Interviewer: An arginine sits on a helix of our target, calpastatin from Pseudomonadota, beside a glutamate and a hydrophobic patch.

The target sequence is: MGDLRRFVEAQAPVYATALAELKAGHKQSHWMWFVFPQLKALGRSSMAQFYGLHDLIEAHSYWSHPVLGPRLKECVLAVLEVPSKTAHEIFGSPDDLKFCSCLTLFEQVSPDECFGVALERFYGGRRDEKTMALSEDRPTR

The starting binder, a nanobody, is: QVQLQESGGGLVQAGGSLRLSCAVSGIIFSLYVMYWYRQAPGKQRELVAIIAISGTTVYADSAKGRFTISRDNTKNTVYLQMDNLKPEDTAVYYCNAQTPSGSYWGQGTQVTVSS

Predicted structure:
Amino acid sequence: MGDLRRFVEAQAPVYATALAELKAGHKQSHWMWFVFPQLKALGRSSMAQFYGLHDLIEAHSYWSHPVLGPRLKECVLAVLEVPSKTAHEIFGSPDDLKFCSCLTLFEQVSPDECFGVALERFYGGRRDEKTMALSEDRPTR
Amino acid sequence: QVQLQESGGGLVQAGGSLRLSCAVSGIIFSLYVMYWYRQAPGKQRELVAIIAISGTTVYADSAKGRFTISRDNTKNTVYLQMDNLKPEDTAVYYCNAQTPSGSYWGQGTQVTVSS
């Protein structure tokens, strides 16, 4: 479930700017909620609820989406190529925590992709424990 | 101080193979993600591959299926195995370490692939 069009529409006017800020190593404008999504249950604000991903099924759909998946990978690779900076120096607070949550979620979707590499570089290999716990509560079939 | 020293470059015919090495000293190698980049004459430096501490890898599209990054933490060395080389792979190849204290580069090793 979930209407991924909300992400495509939100990104359309700003994606080039967001990518340029990531390549420069300094987030300056407001796009975190829909460029690096996290689980809905992590936040209570209207933005966190609107752009939150419901569960691993929706995260998998996001990753498999022909626009959104490649863009997420492109953005994470851009961050991985920023020299010397910490996640806090790139994103500021609290967006550095949202980046960790996003990486943790998508590592579970695709374990052999760039997400774990970014967690190792920027967070010492630590995963977001709330995201891990919420993901483990998925019902079996 | 921090030193990264690449080796293993050279002249090779198309279809051939080379194995690059990058010896690292002055940092605790096992703590850091390692990168290979390359730069052809007149072009911007471009990512080739990344290897995480865990051994998880990421490859640029130009390298997928032909190149293999690996690391040996007991020798403080990262490797790039390059197979089925093409003339467009001709470049200076650099290893890179991204650490909290800085971004460190080797001096590079020339790879030249002839027709």

How do they meet?

Designer: Every structure and effect here comes from comparing computed models, with nothing measured. Numbering runs sequentially along each chain. That arginine, target Arg121, touches binder Val33, Tyr35 and Gln98. The binder's CDR2 loop covers target Val117 and Glu120, its framework meets Glu81, and its CDR3 reaches Pro83 and Ser84.

Interviewer: Is the effect of V33Q+I53K+V58L on affinity positive, negative, or null?

Designer: Binder Val33 rests on target Arg121, Ile53's backbone bonds to target Glu120, and Val58 covers target Cys114 and Val117. The prediction is strongly negative. No reliable pose emerges, and the three mutations cannot be separated.

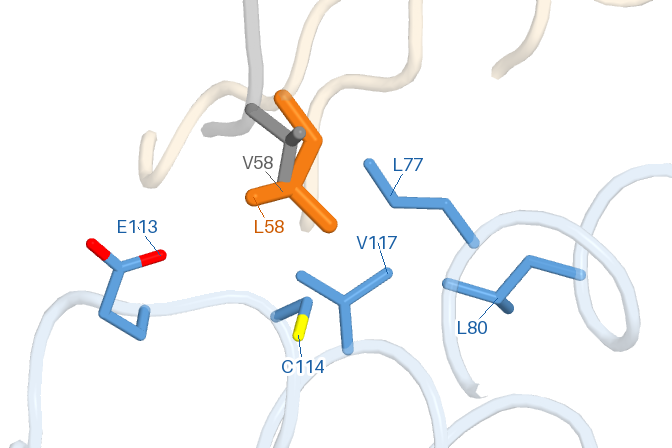
V58L near target Cys114 and Val117, with the old side chain gray, the new orange and target residues blue. Each close-up shows one of several predicted models, with close polar atoms joined by dashes; a bond that most other predictions lack is treated as absent in the text.

Interviewer: True or false: Y35N+I50L strengthens binding.

Designer: Tyr35 in CDR1 hydrogen-bonds to target Arg121 and the Leu80 backbone, while Ile50 in CDR2 touches that leucine. False; predicted binding gets much weaker, with no settled pose. Asparagine may be too short to bridge both partners.

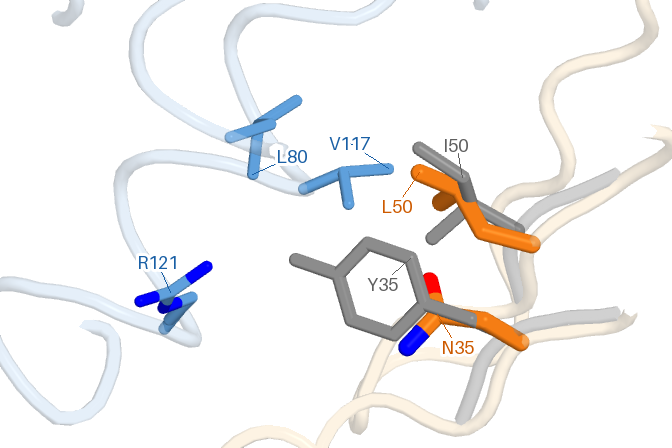
Y35N+I50L overlaid on the parent pose, near target Leu80, Val117 and Arg121.

Interviewer: What verdict would you give T56V+T99R?

Designer: Thr56 in CDR2 lies against target Val117, and Thr99 in CDR3 grazes target Ser84. Favourable; predicted binding goes up, and this becomes the parent sequence. Val56 keeps its contact, Arg99 brushes target Arg121, and several neighbouring contacts rearrange. Valine may suit the hydrophobic partner better, though either mutation could be responsible.

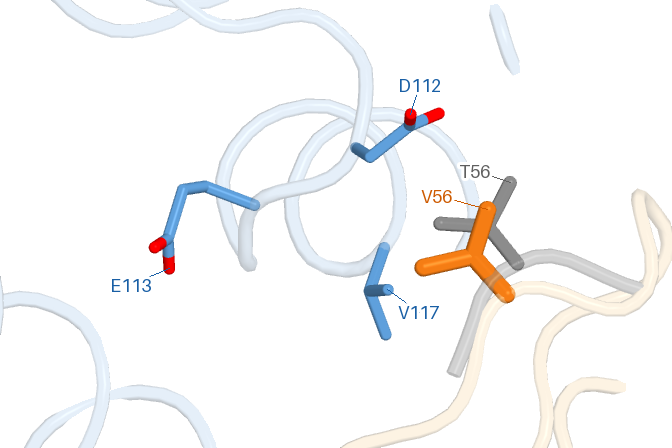
T56V near target Asp112, Glu113 and Val117.

Interviewer: Is I50T+I53Y likely to make the binder stickier?

Designer: Ile50 touches target Leu80, and Ile53 both leans on and bonds to target Glu120. No, it is predicted to be far less sticky, with no dependable pose. Lost hydrophobic contact or tyrosine's bulk could explain it.

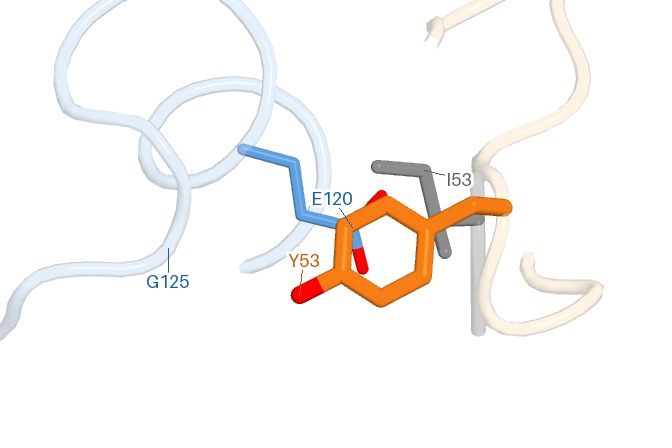
I53Y overlaid on the parent pose, near target Glu120 and Gly125.

Interviewer: Real talk, is V33T+A52D+P100S bad news for binding?

Designer: Val33 touches target Glu120 and Arg121, Ala52 meets target Val117, and Pro100 in CDR3 lies along target Arg121 through Gly124. Yes, modelled binding suffers badly, leaving the pose uncertain. One suspect is aspartate's charge beside a hydrophobic valine.

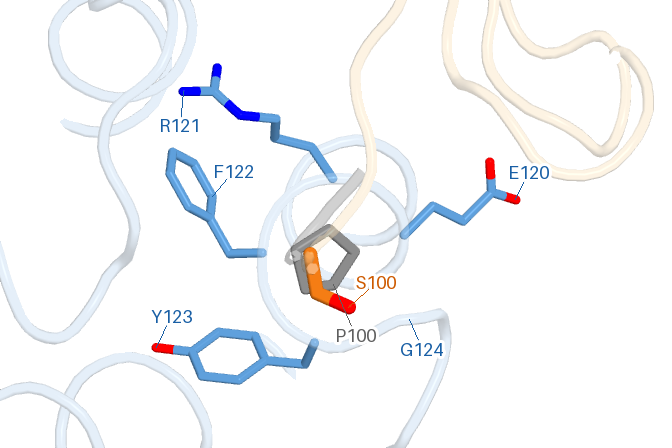
P100S overlaid on the parent pose, near target Arg121 through Gly124.

Interviewer: Is I53L+S54T+P100L positive, negative, or null?

Designer: The binder backbone at Ile53 and Ser54 bonds to target Glu120, and Pro100 covers the stretch just beyond. The expected effect is sharply negative, without a credible pose. Altered loop shapes may spoil the fit.

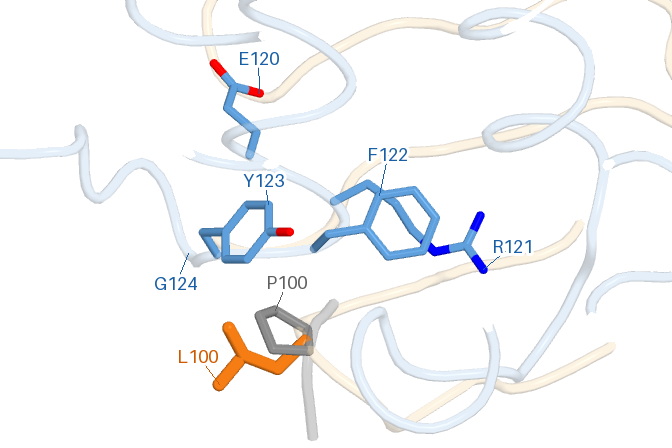
P100L overlaid on the parent pose, near target Glu120 through Gly124.

Interviewer: True or false: S54Y+Q98D+P100L strengthens binding.

Designer: Alongside Ser54 and Pro100, this replaces CDR3's Gln98, which hydrogen-bonds to target Arg121 and the Ser84 backbone. False; computed binding is far weaker, and no clear pose forms. The shorter aspartate may fail to span that gap, but its effect is not isolated.

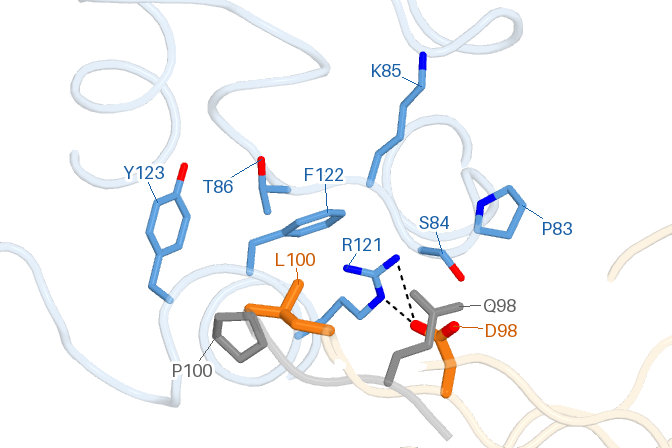
Q98D+P100L near target Ser84, Arg121 and Phe122.

Interviewer: What is your verdict on V56I+V58I+S101Y?

Designer: Val56 and Val58 share target Val117, with Val58 also on target Cys114, while Ser101 in CDR3 has no steady partner. Favourable; predicted binding rises, making this the parent sequence. Ile56 adds target Asp112, Ile58 adds target Leu77, and Tyr101 reaches target Thr86. Together they plausibly fill the interface better.

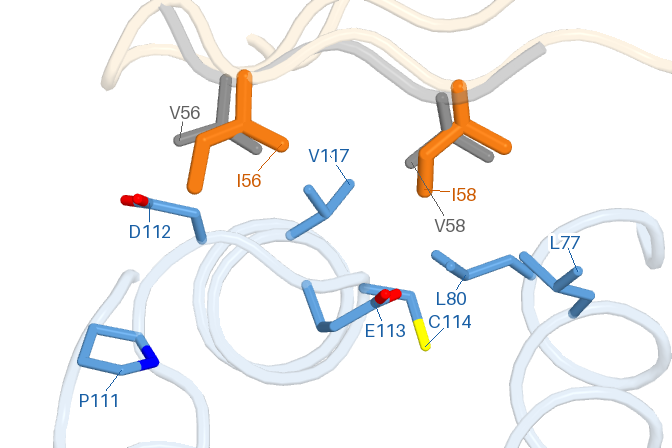
V56I+V58I near target Leu77, Asp112, Cys114 and Val117.

Interviewer: Is I58V+R99T+P100D likely to be stickier?

Designer: Ile58 covers target Leu77, Cys114 and Val117, Arg99 skims target Arg121, and Pro100 lines target Arg121 through Gly124. No, predicted binding is about unchanged, so the parent sequence stays. Val58 keeps only target Val117, and Tyr101 loses its contact. However, Thr99 and Asp100 make backbone bonds to target Arg121, and Asp100 forms a salt bridge with target Arg126. Gains and losses may cancel.

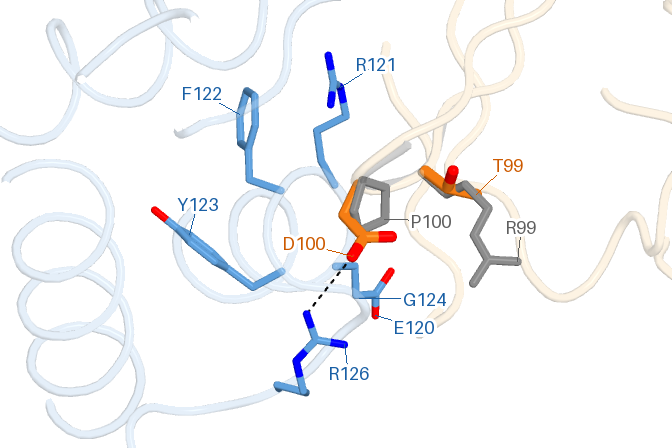
R99T+P100D near target Arg121, Phe122, Tyr123 and Arg126.

Interviewer: Is I58T bad news for binding?

Designer: Ile58 sits on the target's Leu77, Cys114 and Val117 patch. Yes, predicted binding suffers greatly, with no trustworthy pose. Similarly sized valine is tolerated here, so threonine's hydroxyl against a hydrophobic surface is the likely problem.

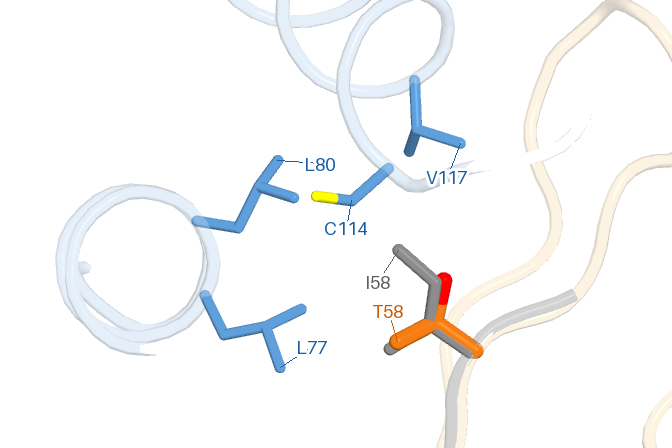
I58T overlaid on the parent pose, near target Leu77, Cys114 and Val117.

Interviewer: Is Y35K+I58T positive, negative, or null?

Designer: Tyr35 bridges target Leu80 and Arg121, and Ile58 covers that same patch. Strongly negative in the prediction, with the pose unresolved. Lysine might repel target Arg121, but I58T alone already produces such a loss.

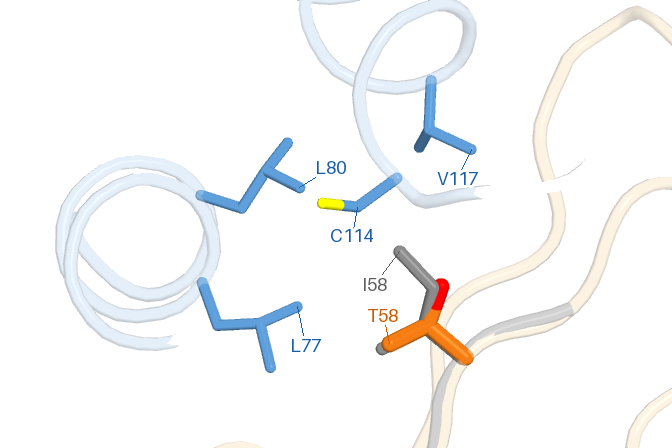
I58T overlaid on the parent pose, near target Leu77, Leu80, Cys114 and Val117.

Interviewer: True or false: I56Y strengthens binding.

Designer: Ile56 touches target Asp112 and Val117. False; modelled binding gets weaker. Tyrosine keeps both, adds target Glu113 and bonds to the Asp112 backbone, so the contacts do not explain the decline.

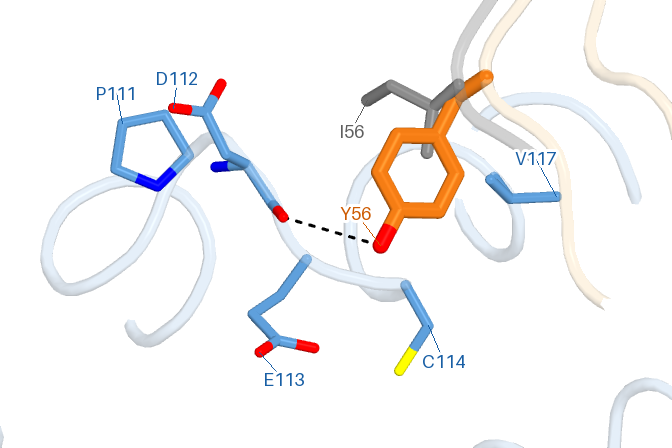
I56Y near target Asp112, Glu113 and Val117.

Interviewer: What verdict does G102D get?

Designer: Gly102 in CDR3 has no lasting target contact. Favourable; predicted binding goes up, and this becomes the parent sequence. Asp102 has no steady partner either, so contacts offer no explanation. Replacing glycine might restrain the loop.

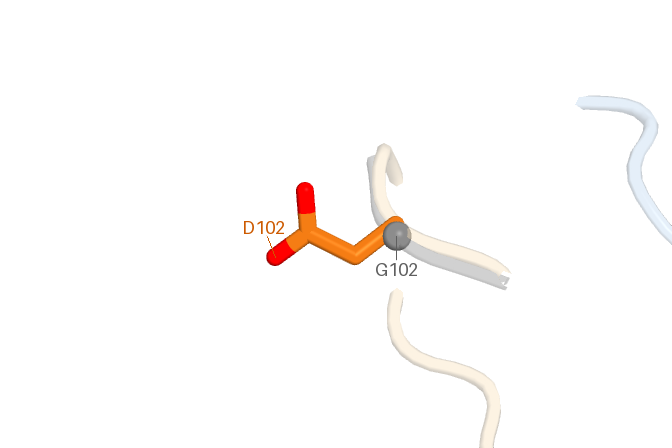
G102D, with no target residue close enough to draw.

Interviewer: Is V33L+Y35W+R99Y likely to make the binder stickier?

Designer: Val33 rests on target Glu120 and Arg121, Tyr35 bonds to target Leu80 and Arg121, and Arg99 just reaches that arginine. No, it is expected to be far less sticky, and no convincing pose appears. Larger side chains may crowd target Arg121.

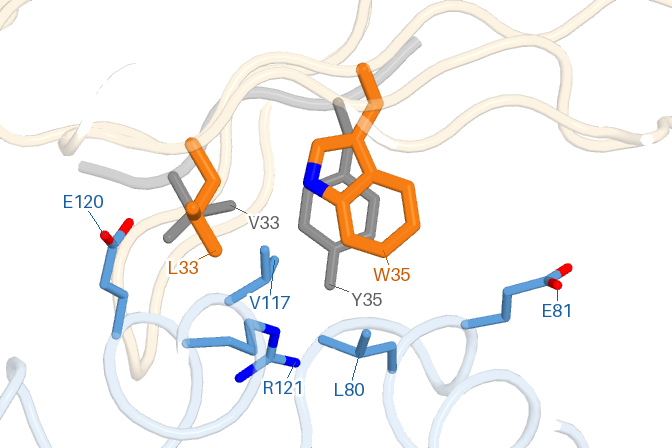
V33L+Y35W near target Leu80, Glu120 and Arg121.

Interviewer: Real talk, is R99W bad news?

Designer: Arg99 only grazes target Arg121. Yes, predicted binding drops steeply. The pose shifts, and Trp99 finds no steady partner. Since threonine and arginine are both tolerated, the bulky ring may disturb CDR3's shape.

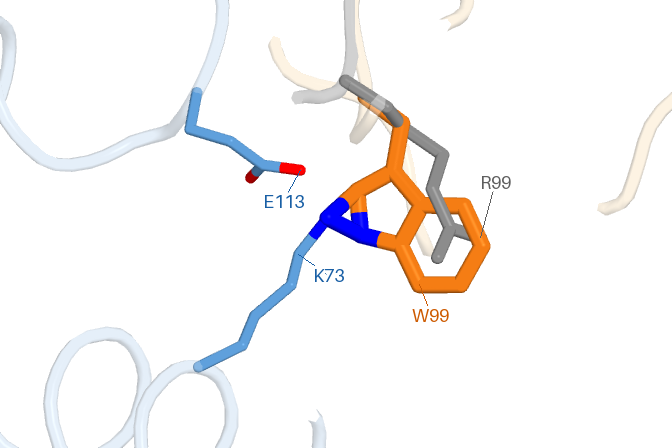
R99W with the parent binder overlaid on the variant's pose, near target Lys73 and Glu113.

Interviewer: Is Q98W positive, negative, or null?

Designer: Gln98 hydrogen-bonds to target Arg121 and the Ser84 backbone. The computed effect is strongly negative. Tryptophan touches target Pro83, Ser84 and Arg121 but makes neither bond. Binder Ser103 also loses target Ser84, and Pro100 loses target Arg121, suggesting that bulk disrupts a polar network.

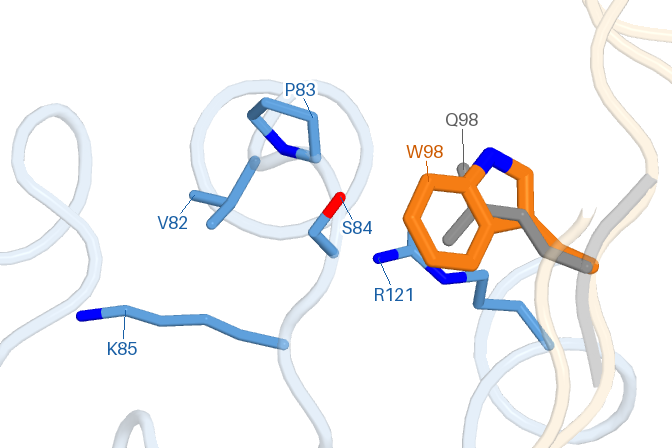
Q98W near target Pro83, Ser84 and Arg121.

Interviewer: True or false: I53L+P100T strengthens binding.

Designer: Ile53 holds target Glu120, and Pro100 spans target Arg121 through Gly124. False; predicted binding gets much weaker. Leu53 keeps its contacts, while Thr100 bonds to the target backbone at Arg121 and Gly124 but nestles only against Phe122. Losing proline's fit or rigidity may matter, though leucine could contribute.

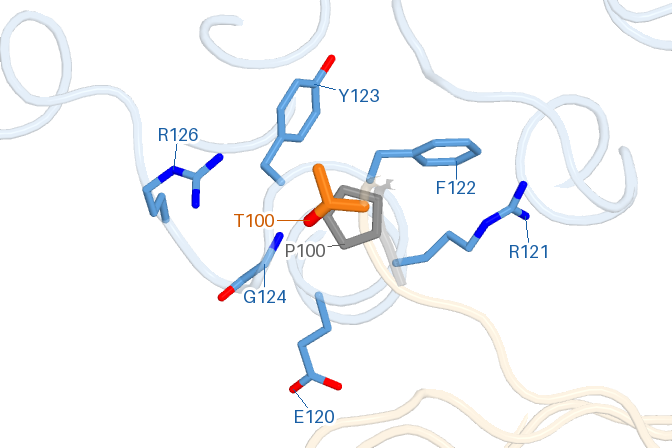
P100T near target Arg121, Phe122 and Gly124.

Interviewer: Which design comes out best?

Designer: The one carrying T56I+V58I+T99R+S101Y+G102D, predicted to bind far better than the start, with a confidently modelled interface.

Its sequence is: QVQLQESGGGLVQAGGSLRLSCAVSGIIFSLYVMYWYRQAPGKQRELVAIIAISGITIYADSAKGRFTISRDNTKNTVYLQMDNLKPEDTAVYYCNAQRPYDSYWGQGTQVTVSS

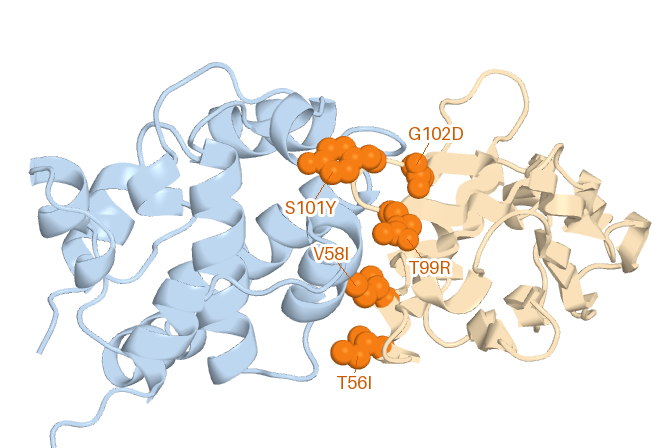
The final complex, with the target pale blue, the binder pale orange and side chains differing from the start as orange spheres.

Interviewer: What does this target want from a binder?

Designer: The predictions favour branched hydrophobic side chains at binder positions 56 and 58, around target Val117. They favour keeping binder Tyr35 and Gln98, whose hydrogen bonds link target Arg121 to the target backbone at Leu80 and Ser84, along with the CDR2 backbone bonds to target Glu120. In CDR3, they favour aspartate at 102 and proline at 100, although aspartate at 100 is tolerated in one combination.

The single mutations show most clearly what to avoid in the binder: polar threonine at 58, tryptophan at 98 or 99 and, less severely, tyrosine at 56. A larger side chain can touch more of this target and still lower predicted binding.